A nanobody against a PTS subunit IIA from Gemella

Our target is subunit IIA of a PTS sugar transporter from an unclassified Gemella, and the sequence we use may be just one domain of the protein.

Target sequence: MIVDILKVNKTENIEGVYREVADYLHTNKILADKCVFFEELKHREELGSIKIYDDVYLPHILSENILKNIILRVDGYREKVLFILIGNADEEVRSKIFRIITKLLDRNFIEELFRYSKQEFEEKIKII

The site has two neighbouring parts. One is a helical face carrying the target's R94, S95, F98, R99, I101, T102 and L105, where hydrophobic side chains lie among polar and positively charged ones. The other includes helical R44 and L47, the loop from G48 to I52, and H60 on a strand.

Our binder is a nanobody of 112 residues, numbered sequentially along its chain rather than by an antibody scheme.

Starting design: EVQLVESGGGLVQAGGSLRLSCVASGIDISGHIMAWYRQPPGNERDWVATIYYDETEYADSVKGRFTVSRDNAKNTLYLQMNSLEPEDTATYYCWDLERNIWGQGTLVTVSS

This is the structural model for those sequences.
């Protein structure tokens, strides 16, 4: 599972964050098709809001369009955004994702997670 | 229409127990990540417990005292609360992560 941080620039809204994230993921061969990704995000949002708190977005997708499992923290946006993107989810991966998501439901953990350096962020997610 | 409806709240003395229920309609909650939250009077909602299939996790403040469970045949989520303390006084909410929907809440008051 890849754990990474993307700093976005000049991003006015969440859709701009999605575009920068999609470009990054596609360039790094993590995402097969950007158009499918936007459709999947739209479909997920139609099921219910991905905002777990007023200032925290947790976009999460399970899809064959995701070539490598990744947890991506977004820096440089006014709200906190954490992507959980899974292409291949056996029982071990699902259990790991459950534990990570559960920790993210603790507001204090989210606050700490967004203060970490990249190395600290990777280490913290790894030990979950 | 998709709904979560909590019940089972009430007044209980410290050291007592309550069992909360959350009945889902309009969705099948099996396979969903579901959670209980609570909102103490005048405070923000706090996470209490999460369940996914047969895996559970708990906030440190309730671990060992509360048990979350699910009856898929009844499409119902439960929270068994034992050894209740006055600090457990709150409105308890059921939440479905996948739909990001909340129930209306059920009030639990723990008196000393």
């Amino acid at each position: 599972m890849i754990v990474d941080i993307l700093k976005v620039n000049k991003t006015e809204n969440i859709e701009g964050v999605y575009r920068e994230v999609a470009d990054y993921l596609h360039t790094n061969k993590i995402l097969a098709d950007k158009c499918v990704f936007f459709e999947e995000l739209k479909h997920r949002e139609e099921l219910g809001s991905i905002k777990i708190y007023d200032d925290v977005y947790l976009p999460h997708i399970l899809s064959e369009n995701i070539l490598k499992n990744i947890i991506l923290r977004v820096d440089g946006y006014r709200e906190k955004v954490l992507f959980i993107l899974i292409g291949n989810a056996d029982e071990e991966v699902r259990s790991k994702i459950f534990r990570i998501i559960t920790k993210l439901l603790d507001r204090n953990f989210i606050e700490e997670l967004f203060r970490y350096s990249k190395q600290e962020f990777e280490e913290k997610i790894k030990i979950i | 229409e998709v709904q979560l409806v909590e019940s089972g709240g009430g007044l209980v003395q410290a050291g007592g127990s309550l069992r909360l229920s959350c009945v889902a309609s309009g969705i099948d909650i099996s396979g969903h990540i579901m959670a209980w939250y609570r909102q103490p009077p005048g405070n923000e909602r706090d996470w209490v417990a999460t369940i996914y299939y047969d895996e559970t996790e708990y906030a440190d403040s309730v671990k060992g005292r509360f048990t979350v469970s699910r009856d898929n045949a009844k499409n119902t989520l439960y929270l068994q609360m034992n050894s209740l303390e006055p600090e457990d006084t709150a409105t308890y909410y059921c939440w479905d992560l996948e739909r990001n929907i909340w129930g209306q809440g059920t009030l639990v008051t723990v008196s000393s």

Nobody has measured binding here, so every structure and outcome you will meet comes from a computational prediction. At the outset, the nanobody meets the helical face mainly through I33 in CDR1, W47 in the framework, and T50, Y52, E55 and E57 in CDR2. CDR3 reaches across to the target's R44 and loop. Each trial makes one replacement in the running best and is judged against it.

We begin with E98S, in CDR3, which is predicted to be harmful. The glutamate's position takes part in a backbone hydrogen bond with the target's R44, whereas serine only grazes that arginine. The binder's L97 picks up a contact with the target's L105, evidently too little to compensate. A long, acidic side chain may help hold the loop beside R44, so we keep the starting design.

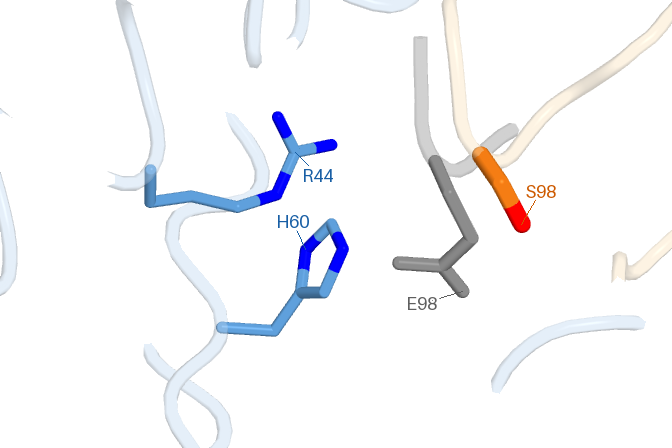
E98S beside the target's R44 and H60, with the old side chain gray, the new one orange and target residues blue, as in all the close-ups. Dashes in these pictures mark polar contacts in a single prediction; a bond that most other predictions lack is treated as absent in the text.

Trial 2 is E57M, in CDR2, and it is expected to help. Glutamate lies against the target's F98 and T102. Methionine keeps both contacts and extends to the target's R99, although the binder's L97 loses touch with I101. A flexible, nonpolar chain probably suits the phenyl ring and the arginine's carbon stem better than a partly buried carboxylate does. This design becomes the running best.

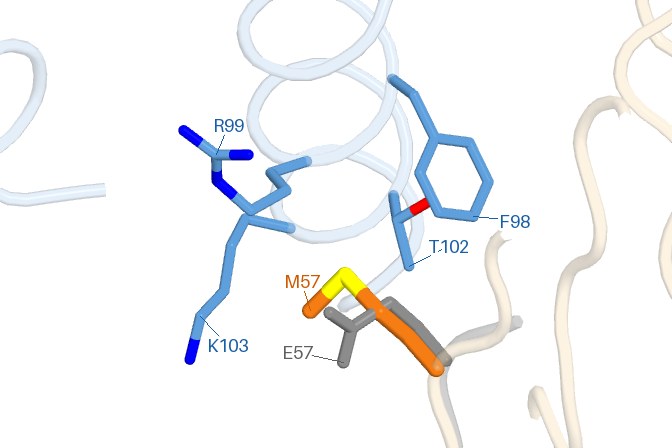
E57M with the target's F98, R99, T102 and K103.

Next comes T50Y, also in CDR2, and it is predicted to be very harmful. Threonine sits against the target's F98 and T102, but with tyrosine the model finds no reliable way to place the nanobody. We therefore have no new contacts to interpret. The likeliest explanation is that so large a ring cannot fit where the surfaces already meet. T50 stays.

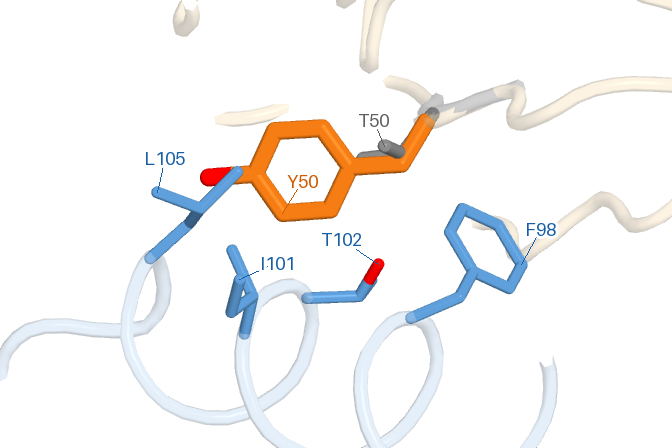
T50Y, laid onto the earlier design's pose, with the target's F98, I101, T102 and L105.

In trial 4, M57W is expected to hurt a great deal. Tryptophan touches the same target residues as methionine, namely F98, R99 and T102, while the binder's Y52 loses its contact with R94. These contacts hardly account for so large a setback. Perhaps the rigid indole nudges CDR2 out of place where methionine can bend to fit. More hydrophobic bulk is not enough, and we keep M57.

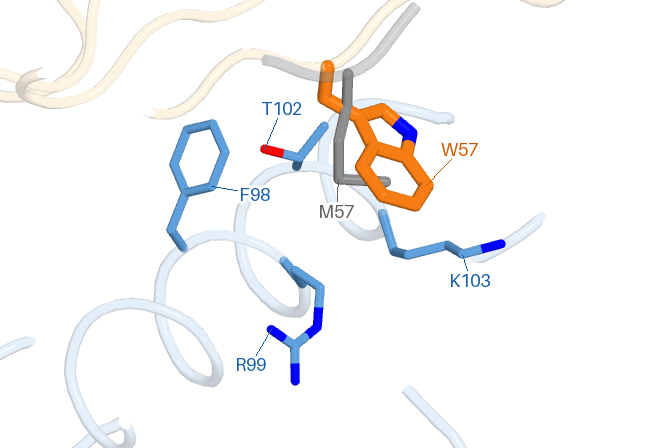
M57W with the target's F98, R99, T102 and K103.

Trial 5 tries A35L, in CDR1, and the predicted harm is severe. Alanine has no consistent contact with the target, yet leucine leaves the complex without a dependable arrangement. A residue can matter without touching its partner. This one may need to be small so that the binder's surrounding side chains can settle, and the alanine is retained.

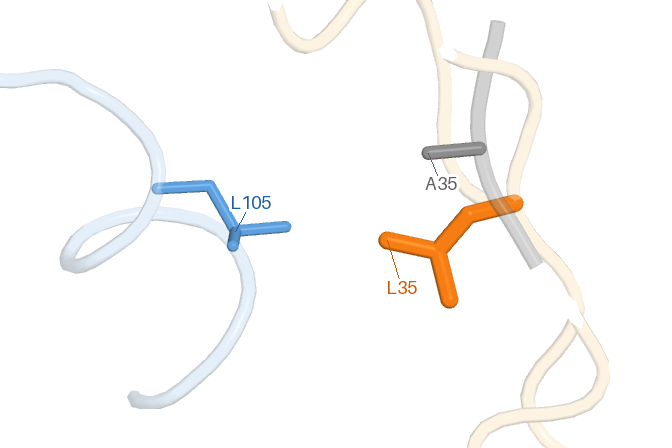
A35L near the target's L105.

Back in CDR2, T56N is predicted to be harmless, with no real gain either. Threonine and asparagine both just brush the target's F98. Exchanging small polar side chains at the rim presumably alters little, and the running best is unchanged.

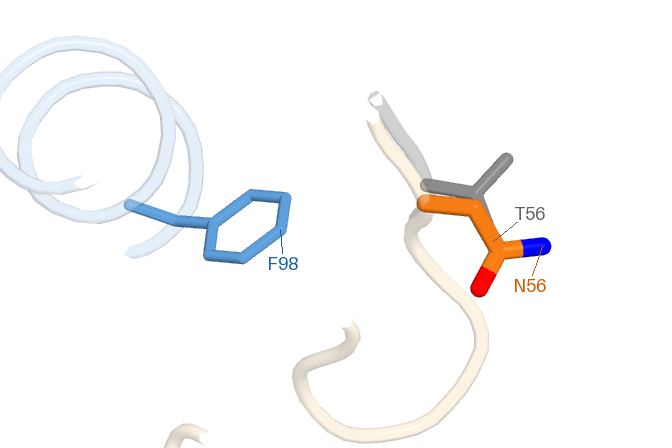
T56N beside the target's F98.

Trial 7 brings I33F, in CDR1, a replacement predicted to be helpful. In the running best, isoleucine rests on the target's F98 and I101. Phenylalanine covers these and also reaches T102 and L105, which suggests that its broad nonpolar face fills the space along the helix more completely.

The surroundings adjust as well. The binder's T50 gains a hydrogen bond to T102, and its L97 lies against H60 and forms a backbone hydrogen bond with R44, while its E98 gives up a hydrogen bond to H60. We carry F33 forward alongside M57.

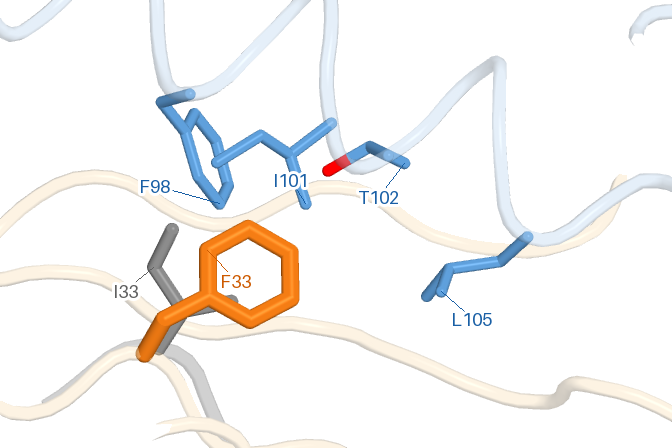
I33F with the target's F98, I101, T102 and L105.

Moving to CDR3, we try L97A, which is expected to hurt badly. Leucine lies against the target's H60 and I101 and has that backbone hydrogen bond with R44. Alanine is left with only a glancing contact to R44, and the binder's F33 comes away from T102. A new salt bridge between the binder's E44 and the target's R107 does not rescue the design. Leucine appears to tie the two parts of the site together, and it stays.

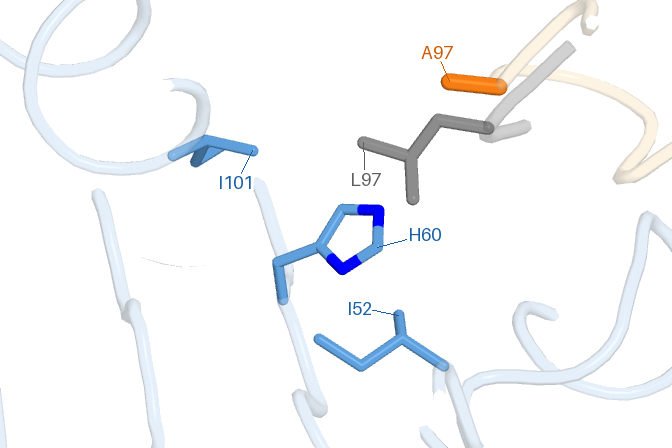
L97A with the target's I52, H60 and I101.

Trial 9 is F33H, and a large harmful effect is predicted. Histidine still meets the target's F98 and I101 but gives up T102 and L105. The hydrogen bond from the binder's T50 to T102 disappears, as does the contact of its Y53 with R94. Histidine covers much the same ground as the original isoleucine, but it also brings polar nitrogens to a greasy surface. Both size and nonpolar character probably count here, so we keep phenylalanine.

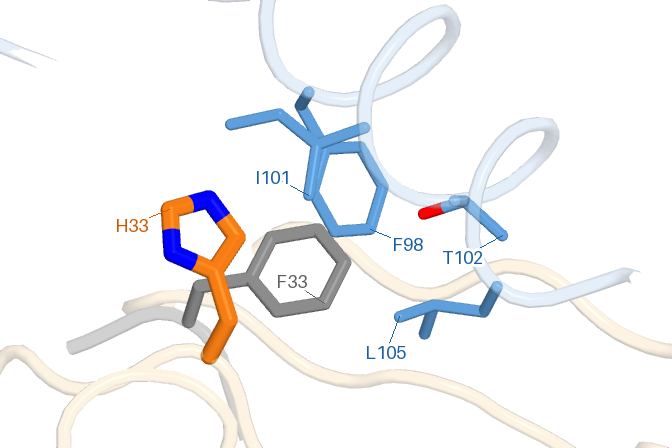
F33H with the target's F98, I101, T102 and L105.

With Y52I, in CDR2, the design is expected to be hurt considerably. Tyrosine touches the target's R94 and F98, and isoleucine keeps only F98. Elsewhere, the binder's R99 gains a hydrogen bond to the backbone of the target's L47. The lost arginine contact is the visible cost, but that does not establish it as the cause. Isoleucine also branches close to the backbone, which may be awkward here. The replacement is dropped.

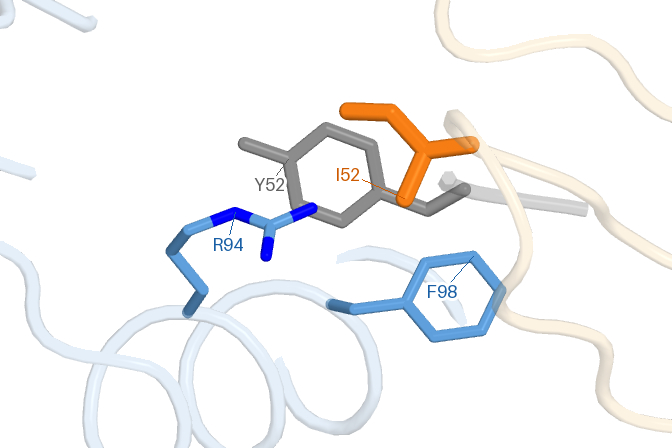
Y52I with the target's R94 and F98.

Trial 11 makes the replacement E98D in CDR3, and it is predicted to be strongly harmful. Aspartate preserves the negative charge and the backbone hydrogen bond with the target's R44, but the binder's neighbouring L97 loses its contact with H60. That is a modest change for such a large effect. Since serine also fared poorly, glutamate's length may be needed to seat this loop, and charge alone is clearly insufficient. E98 remains.

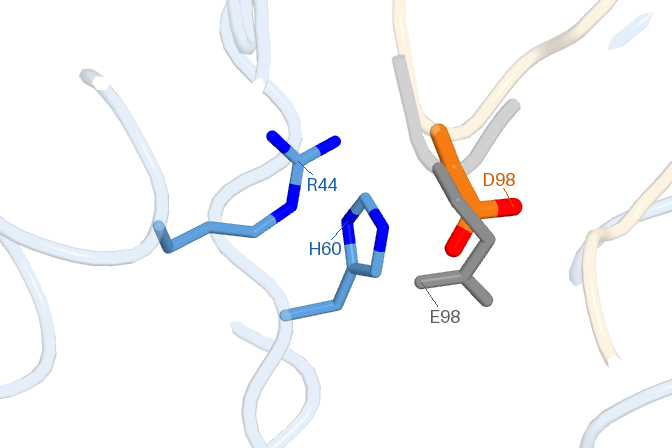
E98D with the target's R44 and H60.

Now take E55Q, in CDR2, which is expected to hurt. Both side chains hydrogen bond to the target's S95 and lie against S95 and F98, so the contacts offer no explanation. What glutamine lacks is a negative charge. With the target's R94 and R99 close by, we can infer a general electrostatic attraction, even without a salt bridge. We keep the glutamate.

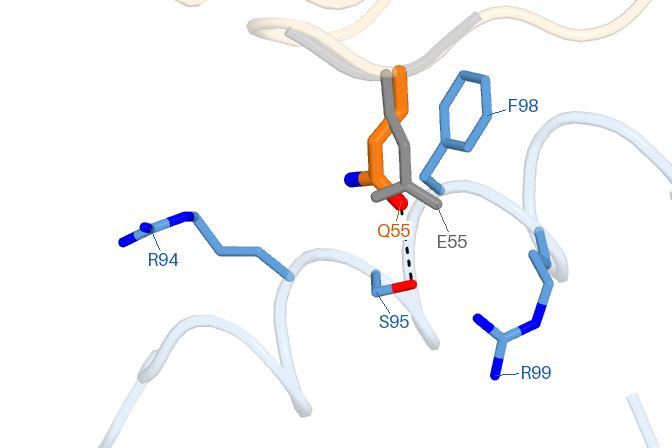
E55Q with the target's R94, S95, F98 and R99.

In trial 13, L97F is predicted to be harmful. Phenylalanine retains leucine's contacts with the target's H60 and I101 and adds L58, but the backbone hydrogen bond with R44 is gone. The ring may fit only by shifting the loop. Alanine lost the same bond and did worse still, so a medium-sized hydrophobic side chain seems to fit best, and we stay with leucine.

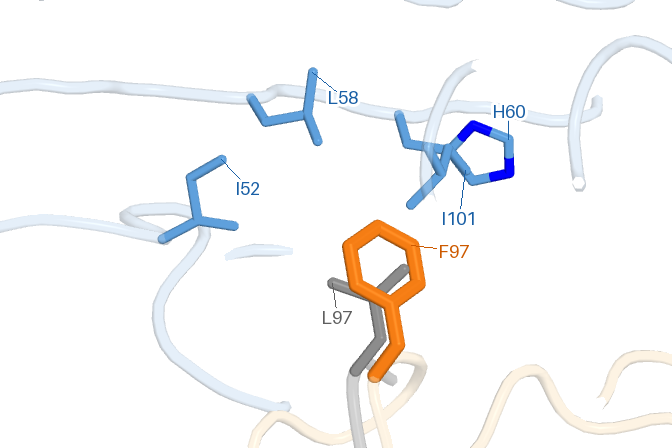
L97F with the target's I52, L58, H60 and I101.

Trial 14 is Y52Q, in CDR2, and the prediction is that it helps. Glutamine keeps tyrosine's contact with the target's F98 and gives up R94, while the binder's E98 recovers its hydrogen bond to H60. Notice that isoleucine lost R94 too, so that loss alone cannot explain its poor showing. A flexible, polar side chain without a branch near the backbone may let the whole interface settle better, though the contacts do not prove it. Q52 joins F33 and M57 in the running best.

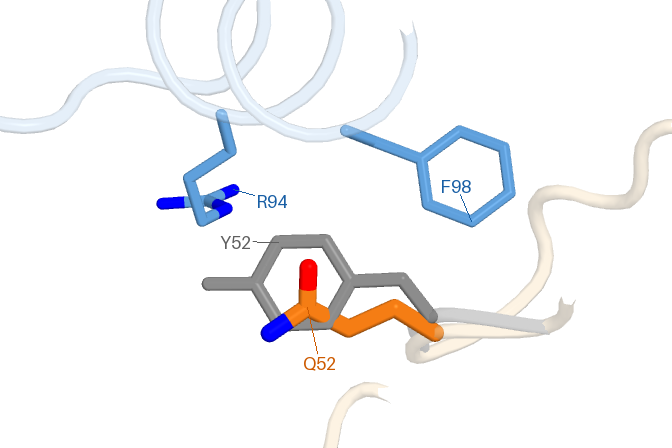
Y52Q with the target's R94 and F98.

For E55D, the predicted effect is neutral. Aspartate keeps the hydrogen bond to the target's S95 and still lies against S95 and F98. Shortening the side chain is thus tolerated where removing its charge was not, which supports the electrostatic reading. With nothing gained, E55 stays.

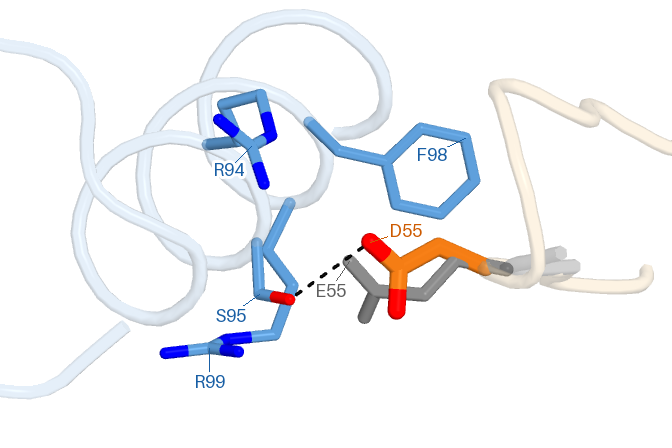
E55D with the target's R94, S95, F98 and R99.

Trial 16, R99L in the binder's CDR3, is expected neither to help nor to hurt. Arginine rests on the target's L47, whereas leucine only skims L47, G48 and S49. Neither that contact nor the positive charge seems to contribute much, and the running best keeps its arginine.

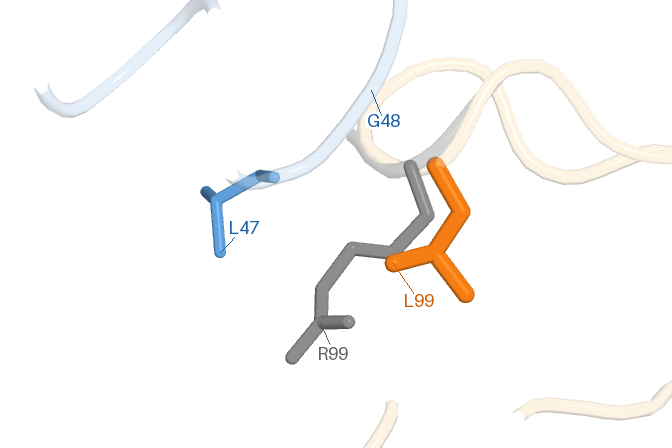
The binder's R99L with the target's L47 and G48.

The best design overall is therefore I33F/Y52Q/E57M. It is predicted to be a large improvement on the start, and its interface is modelled with confidence.

Final design: EVQLVESGGGLVQAGGSLRLSCVASGIDISGHFMAWYRQPPGNERDWVATIQYDETMYADSVKGRFTVSRDNAKNTLYLQMNSLEPEDTATYYCWDLERNIWGQGTLVTVSS

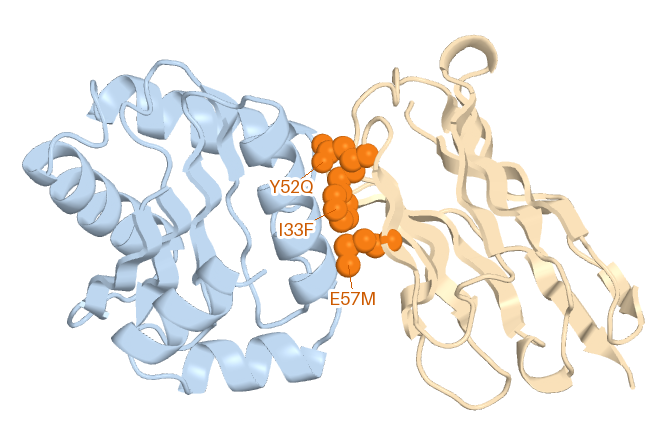
The whole final complex, with the target pale blue, the binder pale orange and the side chains that differ from the start as orange spheres.

So what does this target want from a binder? The predictions favor close-fitting, largely nonpolar cover for its F98, I101, T102 and L105. That means phenylalanine at binder position 33, flexible methionine at 57, and a small threonine at 50 that can hydrogen bond to T102. Beside these, they favor glutamine at 52 and an acidic side chain of either length at 55, facing the target's S95.

Across the site, they favor leucine at binder position 97 and glutamate at 98, engaging the target's R44 and H60. The binder's W47, Y53, W95 and N100 also make contacts, but they were never varied, so their preferences are unknown. Binder positions 56 and 99 tolerate the replacements tried.

The predictions argue against extra bulk at binder positions 35, 50 and 57, histidine at 33, isoleucine at 52, loss of the charge at 55, a much smaller or larger side chain at 97, and a shorter one at 98.